The surface covered by this nanobody lay largely on helices of its target, a HicA family toxin of a type II toxin-antitoxin system, where a hydrophobic patch was bordered by acidic side chains. All structures and changes in binding described here were computed, and none was measured.

Target sequence: MVYANFDDREIMKALRSMRYQPVGREGSHVKPRYEHPESDEVRVVSVPPTDSDQISQDTYRSIADQCGADDFEAWCEWIDEHR

Starting nanobody: EVQLVESGGGVVQPGGSLRLSCAASGFTFRLWAMYWYRQAAGIERELIASITSSGGTYYVDSVKGRFTISRDNSENTMYLQMNSLRAEDTGLYYCARGYPYDPRRPLYSEADVAYWGQGTLVTVSS

This is the structural model for those sequences.
Amino acid sequence: MVYANFDDREIMKALRSMRYQPVGREGSHVKPRYEHPESDEVRVVSVPPTDSDQISQDTYRSIADQCGADDFEAWCEWIDEHR
Amino acid sequence: EVQLVESGGGVVQPGGSLRLSCAASGFTFRLWAMYWYRQAAGIERELIASITSSGGTYYVDSVKGRFTISRDNSENTMYLQMNSLRAEDTGLYYCARGYPYDPRRPLYSEADVAYWGQGTLVTVSS
């Protein structure tokens, strides 16, 4: 079981490295969008603000699922590599 | 930092065999699908084989039955056993690692690769 501890800025930086574009907001949430350059795959991910100190582990897993990650630990490793 | 280092390339006669290795470091190797690509002169890199974190394999038709991809998670190493080599197999062979998601199959393009090795040259000639 991996324990994630990333703020929204770190998550957004890492998502940009996965070719997400910061194209929208919904309320306080930033809505980065990914379009695969050669297929019809599109993903939109909702990233909550971290004005408080902490995002819940369930929320991290939800973000990873929205990114299409099959393995939460690999997703966390990517964020750590690119934060 | 992520590093992928290929080795084992060389010159071999048609019908011969080579075994390529890809030594991986800077990430938790067992978590990630890994890929072999090759590039012949004058063309784009092409996927030739892939292996999932759980050991599932895929091959393009041109190498199926002749090439075998494998991995050893305890040694952080991926392998490509190449048998019955042909002149058309000549090229630069690259180890690759993708992004932390499972892109739609069967479209394993260069766009799905986050990290490349330096490549190892395979020349099949008499």

Residues are numbered sequentially along each chain, not by an antibody scheme. At the outset, the binder's CDR1 loop rested against the target helix carrying Glu73, Ala74 and Glu77, while CDR3 covered target Met18, Trp75 and Trp78. A script chose the mutations, applying each pair to the best design so far.

## Variant 1: L31F/D102E

Binder Leu31 rested against target Glu73 and Ala74, and binder Asp102 lay near the like charge of target Asp70. With L31F/D102E, the complex was predicted to form more readily, and both mutations were carried forward.

Phe31 kept the same partners, while Glu102 added packing against Asp70 despite their shared charge. Binder Ser53 gained a hydrogen bond to target Asp71, although polar contacts with target Glu73 and Glu81 were lost. Either larger side chain may have improved the fit.

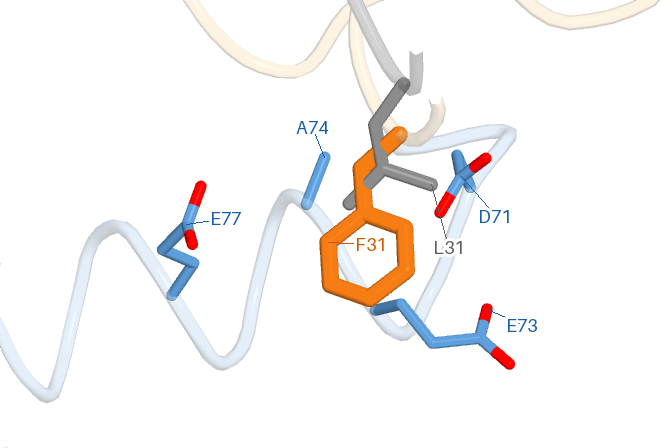
L31F beside target Asp71, Glu73, Ala74 and Glu77, with the old side chain gray, the new one orange and target residues blue. In every panel, a dashed line is a polar contact in that particular model; some don't hold up in repeat predictions, and the text doesn't count them.

## Variant 2: Y101D/L107G

In CDR3, Tyr101 contacted target Met18 and Gly68, whereas Leu107 had no consistent partner. Y101D/L107G was predicted to bind far less avidly than the best design so far, and could not be placed reliably. Exchanging an aromatic ring for a carboxylate near an acidic surface was a plausible cause.

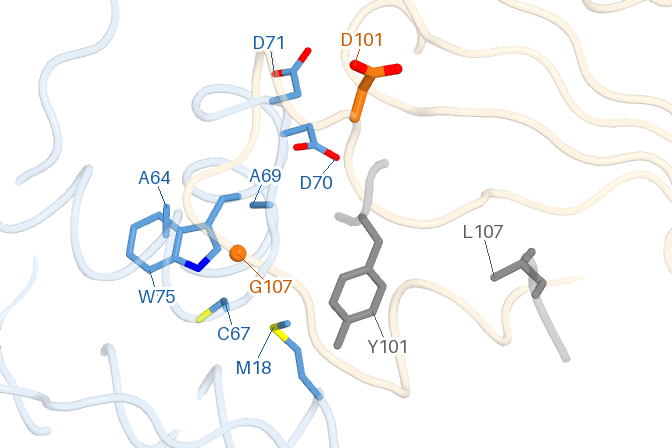
Y101D/L107G laid onto the earlier pose, near target Met18, Asp70 and Trp75.

## Variant 3: Y99F/L107G

L107G recurred with Y99F, which removed the hydroxyl from a ring lying against target Met18 and Trp78. Predicted binding was about level with the best design so far, which was retained.

Phe99 kept both partners and also reached target Arg19, while Gly107 stayed out of steady contact. The ring apparently sufficed in this pose, and the tolerance of L107G pointed to Y101D as the source of the preceding loss.

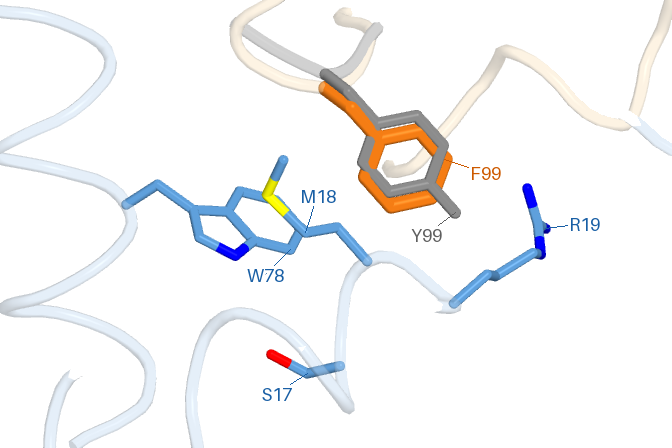
Y99F beside target Ser17, Met18, Arg19 and Trp78.

## Variant 4: F27R/R97Y

Binder Phe27 only grazed target Glu77 and Glu81, and binder Arg97 at this stage only grazed target Trp78 and Glu81. F27R/R97Y was computed to be a large regression, with no dependable binding geometry. Such faint contacts did not explain the loss, though either residue may have supported the loops.

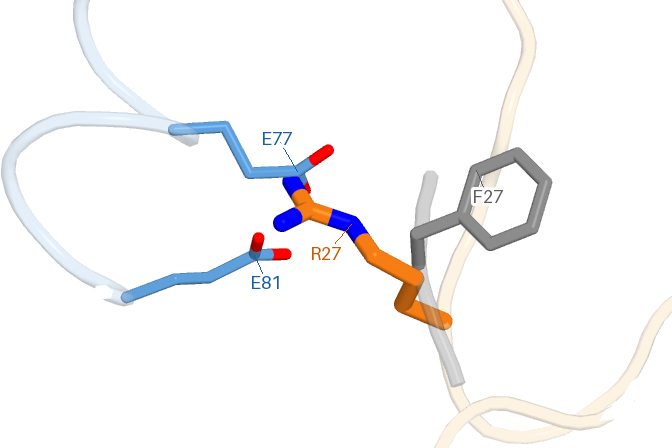
F27R laid onto the earlier pose, near target Glu77 and Glu81.

## Variant 5: G98S/A114M

Both CDR3 positions bordered target Trp78, Gly98 marginally and Ala114 closely. G98S/A114M greatly enhanced predicted affinity and became the best design so far.

Ser98 still only brushed Trp78, and Met114 had no stable target partner, but the binder shifted. Its Tyr99 now packed against target Cys67 and hydrogen-bonded to that residue's backbone, and its Phe31 reached target Glu77. Binder Ser53 lost its hydrogen bond, and binder Pro100 left target Met18 and Trp78. The gain was probably indirect, through a reshaped CDR3, and could not be assigned to either mutation alone.

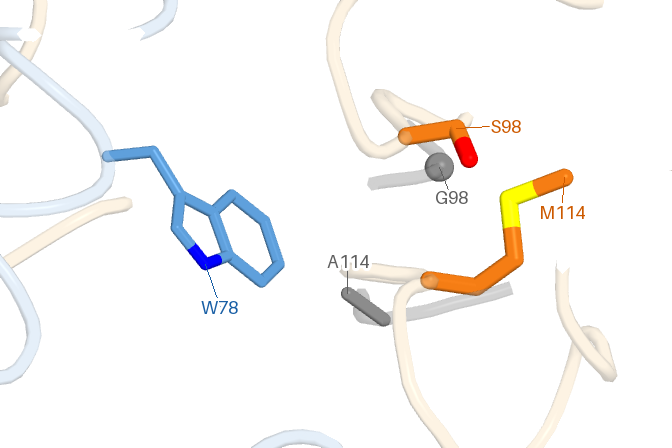
G98S/A114M shown with target Trp78.

## Variant 6: R97N/E102N

Binder Arg97 now formed a salt bridge with target Glu81, and the backbone of binder Glu102 hydrogen-bonded to target Asp70. Modelled with the target, R97N/E102N appeared a much weaker binder, of uncertain orientation. Loss of the salt bridge was a reasonable explanation, although E102N may have contributed.

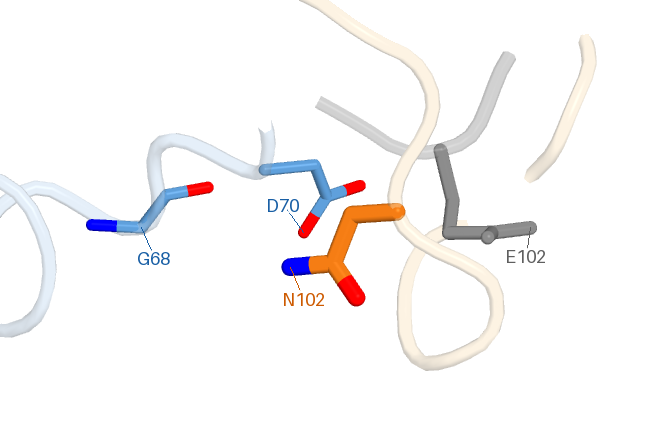
E102N laid onto the earlier pose, near target Gly68 and Asp70.

## Variant 7: L107W/D112S

Binder Leu107 had come to rest on target Gly68. Binder Asp112 lay against target Met18 and Arg19, forming a salt bridge to the latter and a hydrogen bond to target Tyr34. After L107W/D112S, the complex was expected to form far less readily.

Trp107 found no lasting contact, and Ser112 scarcely reached target Ser17 and Arg19. Binder Glu110 took over the salt bridge, but binder Tyr108 and Glu102 lost their hydrogen bonds to target Tyr20 and Asp70, respectively. A substitute charge pair apparently could not compensate for the wider disruption.

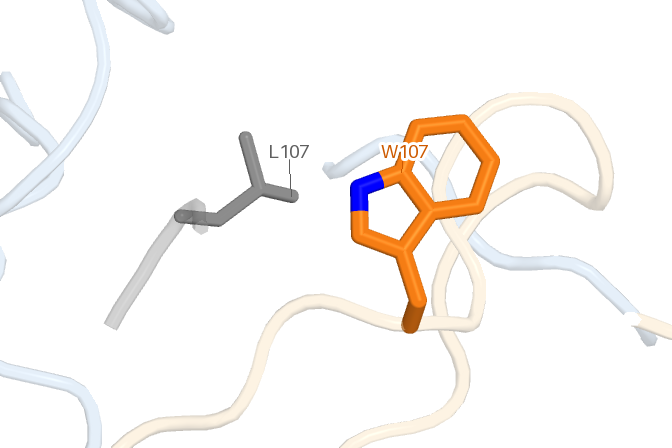
L107W with the old binder laid onto the new pose, and no target residue near enough to draw.

## Variant 8: T28R/W32Y

In CDR1, Thr28 and Trp32 both hydrogen-bonded to target Glu77, and Trp32 also covered target Ala74 and Trp78. T28R/W32Y was predicted to bind much less avidly, and no credible complex emerged. Arginine might seem suited to an acidic helix, but the pair probably could not reproduce the geometry of the short hydroxyl side chain and broad indole.

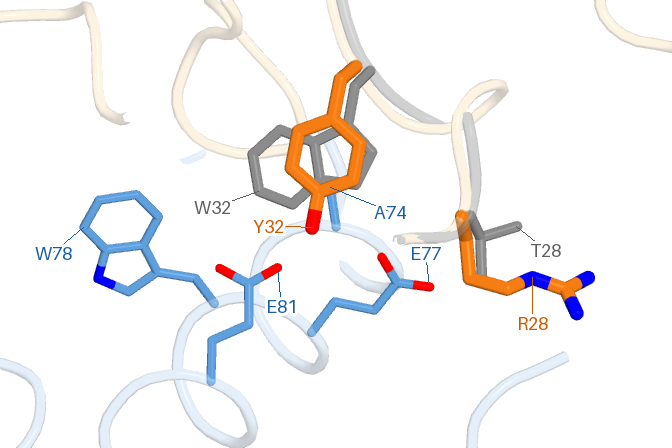
T28R/W32Y laid onto the earlier pose, near target Ala74, Glu77, Trp78 and Glu81.

## Variant 9: Y99K/Y108R

Binder Tyr99 sat among target Met18, Cys67, Ala69, Trp75 and Trp78, and binder Tyr108 against target Met18, Tyr20 and Tyr34. Both hydrogen-bonded to the Cys67 backbone. For Y99K/Y108R, the result was a large loss of computed binding, with no well-defined pose. Two flexible cations were presumably poor substitutes for rings in these largely hydrophobic surroundings.

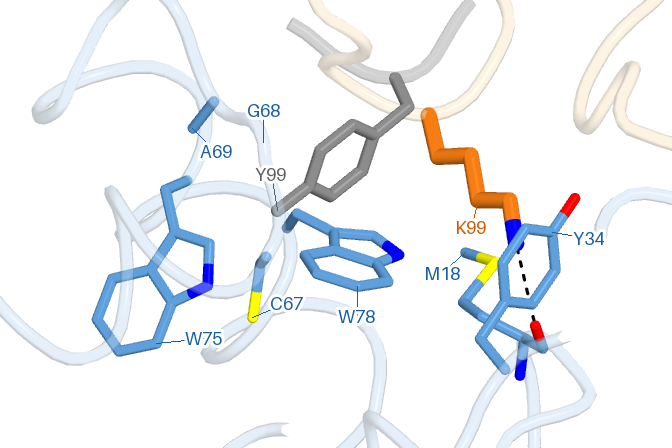
Y99K among target Met18, Cys67, Ala69, Trp75 and Trp78.

## Variant 10: F27D/Y108F

Binder Phe27 skirted target Glu77 and Glu81, while binder Tyr108 hydrogen-bonded to target Tyr20 and Cys67. F27D/Y108F marked a steep predicted regression, and its placement was unresolved. The missing hydroxyl, a new negative charge near two glutamates, or loss of the Phe27 ring could each have been responsible.

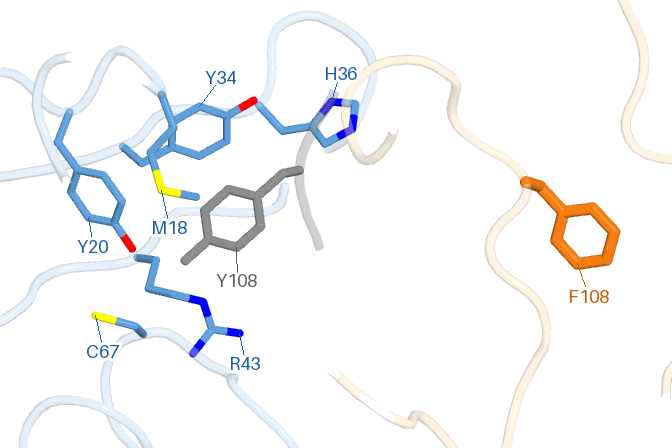
Y108F laid onto the earlier pose, near target Met18, Tyr20, Tyr34 and Cys67.

## Variant 11: Y108D/D112Y

Binder Tyr108 and Asp112 both engaged target Met18 and Tyr34, with the aspartate also paired to target Arg19. Y108D/D112Y, which swapped their side chains, sharply diminished predicted affinity.

In a shifted pose, Asp108 lay near the like charge of target Glu38. Tyr112 contacted target Arg19 and Pro37 and kept the Tyr34 hydrogen bond, but could form no salt bridge, and binder Tyr99 withdrew from target Cys67 and Ala69. The placement of ring and charge therefore seemed to matter, since composition was unchanged.

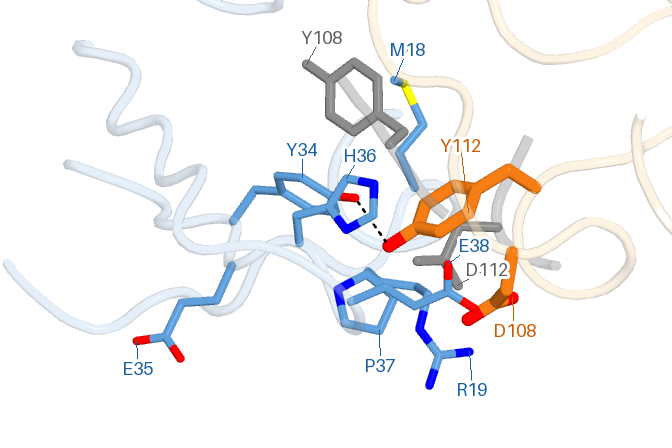
Y108D/D112Y with target Met18, Arg19, Tyr34, Pro37 and Glu38.

## Variant 12: Y108K/D112T

Y108K/D112T replaced the same ring beside target Tyr20 and the same carboxylate beside target Arg19. The variant was modelled as a far weaker binder and yielded no trustworthy arrangement. Lysine lacks an aromatic face and threonine a charge, so both sets of interactions were probably compromised.

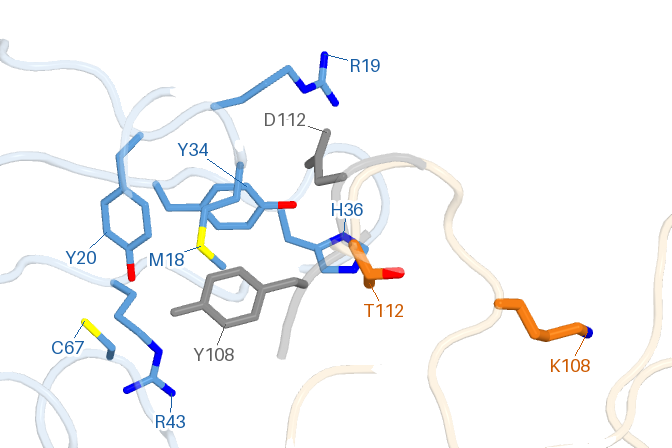
Y108K/D112T laid onto the earlier pose, near target Met18, Arg19, Tyr20 and Tyr34.

## Variant 13: R97H/S109T

Binder Arg97 paired with target Glu81, while binder Ser109 touched target Pro37 and hydrogen-bonded through its backbone to target Tyr34 and His36. With R97H/S109T, the complex was predicted to form much less readily, and its geometry was uncertain. Histidine, shorter and mostly neutral, was unlikely to preserve the salt bridge, and threonine's extra methyl may have crowded a close backbone approach.

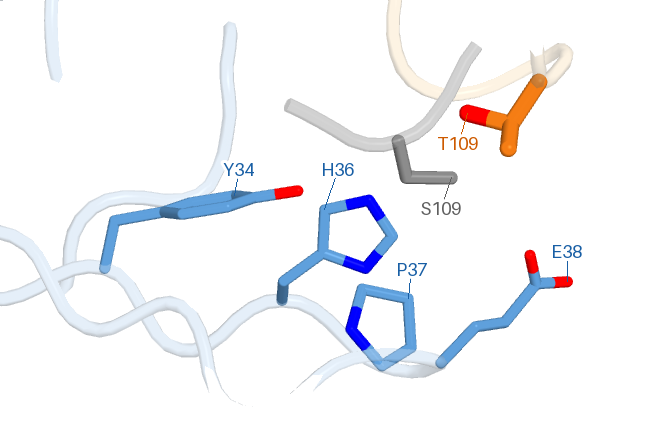
S109T laid onto the earlier pose, near target Tyr34, His36, Pro37 and Glu38.

## Variant 14: T28N/D112W

Binder Thr28 held target Glu77 through both backbone and side chain, and binder Asp112 linked target Arg19 and Tyr34. T28N/D112W was expected to bind far less avidly than the best design so far.

Asn28 lay against Glu77 but kept only the backbone hydrogen bond, while Trp112 rested on target Tyr34 and Pro37 without the aspartate's polar interactions. The binder moved, losing contacts with target Met18, Gly68 and Asp70. Bulk seemed a poor replacement for matched polar groups.

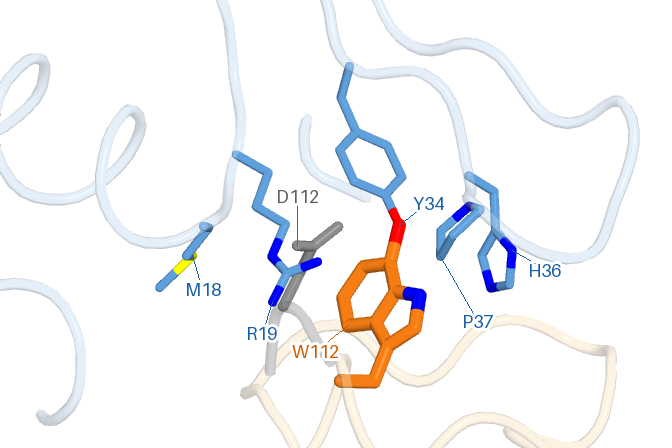
D112W with target Met18, Arg19, Tyr34, His36 and Pro37.

## Variant 15: Y99K/L107Y

Binder Tyr99 occupied the site lined by target Met18, Trp75 and Trp78, and binder Leu107 touched target Gly68. Computed binding for Y99K/L107Y showed a large loss.

Lys99 retained only Met18, contacting it and hydrogen-bonding to its backbone, while Tyr107 merely skimmed target His36, Glu38 and Ser39. Hydrogen bonds to target Tyr20 and Asp70 also disappeared. Together with the earlier tolerance of phenylalanine, this suggested a need for a ring at position 99, though Y99K was never tested alone.

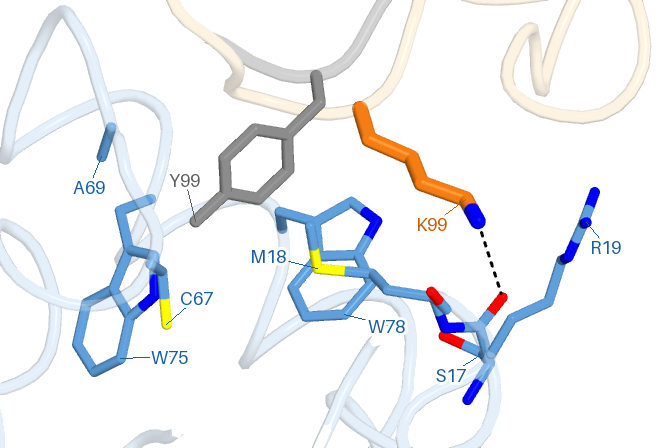
Y99K with target Met18, Cys67, Trp75 and Trp78.

## Variant 16: P100V/R105Q

Binder Pro100 lay against target Ala74 and Trp75 and shared a main-chain hydrogen bond with target Asp70. Binder Arg105 only lightly met target Gly68 and Asp70. P100V/R105Q was a major predicted regression and could not be positioned with confidence. Proline's rigidity may have held the loop in register, although a role for the arginine's charge could not be excluded.

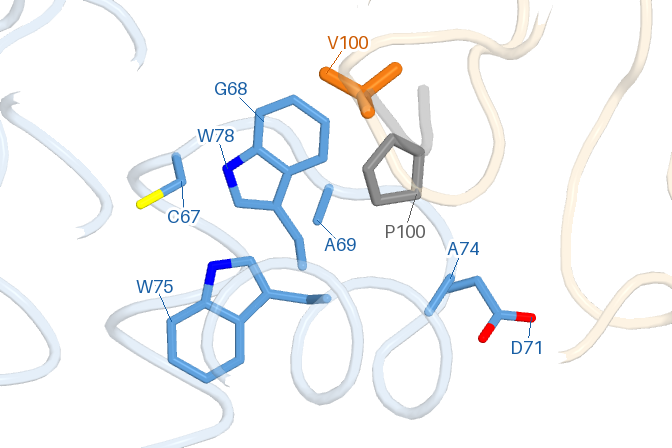
P100V laid onto the earlier pose, near target Ala69, Ala74, Trp75 and Trp78.

## Variant 17: W32N/Y108N

Binder Trp32 covered target Ala74 and Trp78, and binder Tyr108 covered target Met18, Tyr20 and Tyr34. W32N/Y108N greatly reduced modelled affinity and left the binding mode undetermined. Asparagine can form hydrogen bonds, but probably offered too little surface to replace these rings.

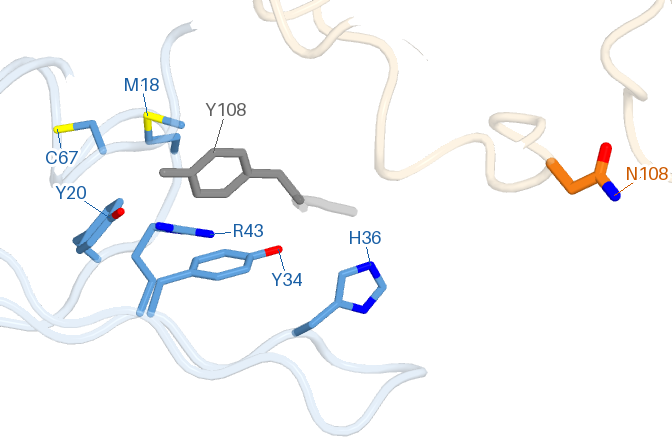
Y108N laid onto the earlier pose, near target Met18, Tyr20, Tyr34 and Cys67.

## The final design and the target's preferences

The best design overall was variant 5, carrying L31F/G98S/D102E/A114M. It was predicted to bind far better than the starting nanobody, and its interface was modelled with moderate confidence.

Final sequence: EVQLVESGGGVVQPGGSLRLSCAASGFTFRFWAMYWYRQAAGIERELIASITSSGGTYYVDSVKGRFTISRDNSENTMYLQMNSLRAEDTGLYYCARSYPYEPRRPLYSEADVMYWGQGTLVTVSS

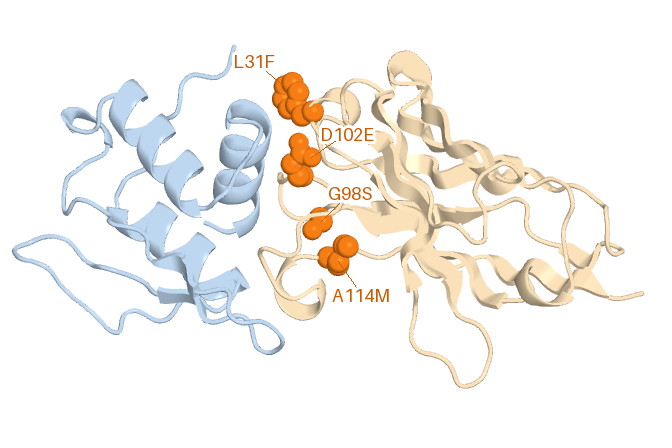
The final complex, with the target pale blue, the binder pale orange and the side chains of L31F/G98S/D102E/A114M as orange spheres.

The predictions favored aromatic binder residues over the target's hydrophobic patch: Trp32 against Ala74 and Trp78, Tyr99 among Met18, Trp75 and Trp78, and Tyr108 against Met18, Tyr20 and Tyr34. Around this core they favored matched polar groups, with binder Thr28, Arg97 and Asp112 facing target Glu77, Glu81 and Arg19, respectively, and binder Pro100 and Ser109 supplying backbone hydrogen bonds. Because mutations came in pairs, these individual assignments remained inferences.

The predicted gains came from modest enlargements at binder positions 31 and 102, and from serine and methionine at 98 and 114, which apparently repositioned existing contacts. The predictions disfavored variants that replaced binder Phe27 or Tyr101 with charged residues, exchanged core rings for charged or small polar side chains, or removed the charge at 97 or 112. They favored adjusting the surroundings of the aromatic core while preserving its rings and both flanking salt bridges.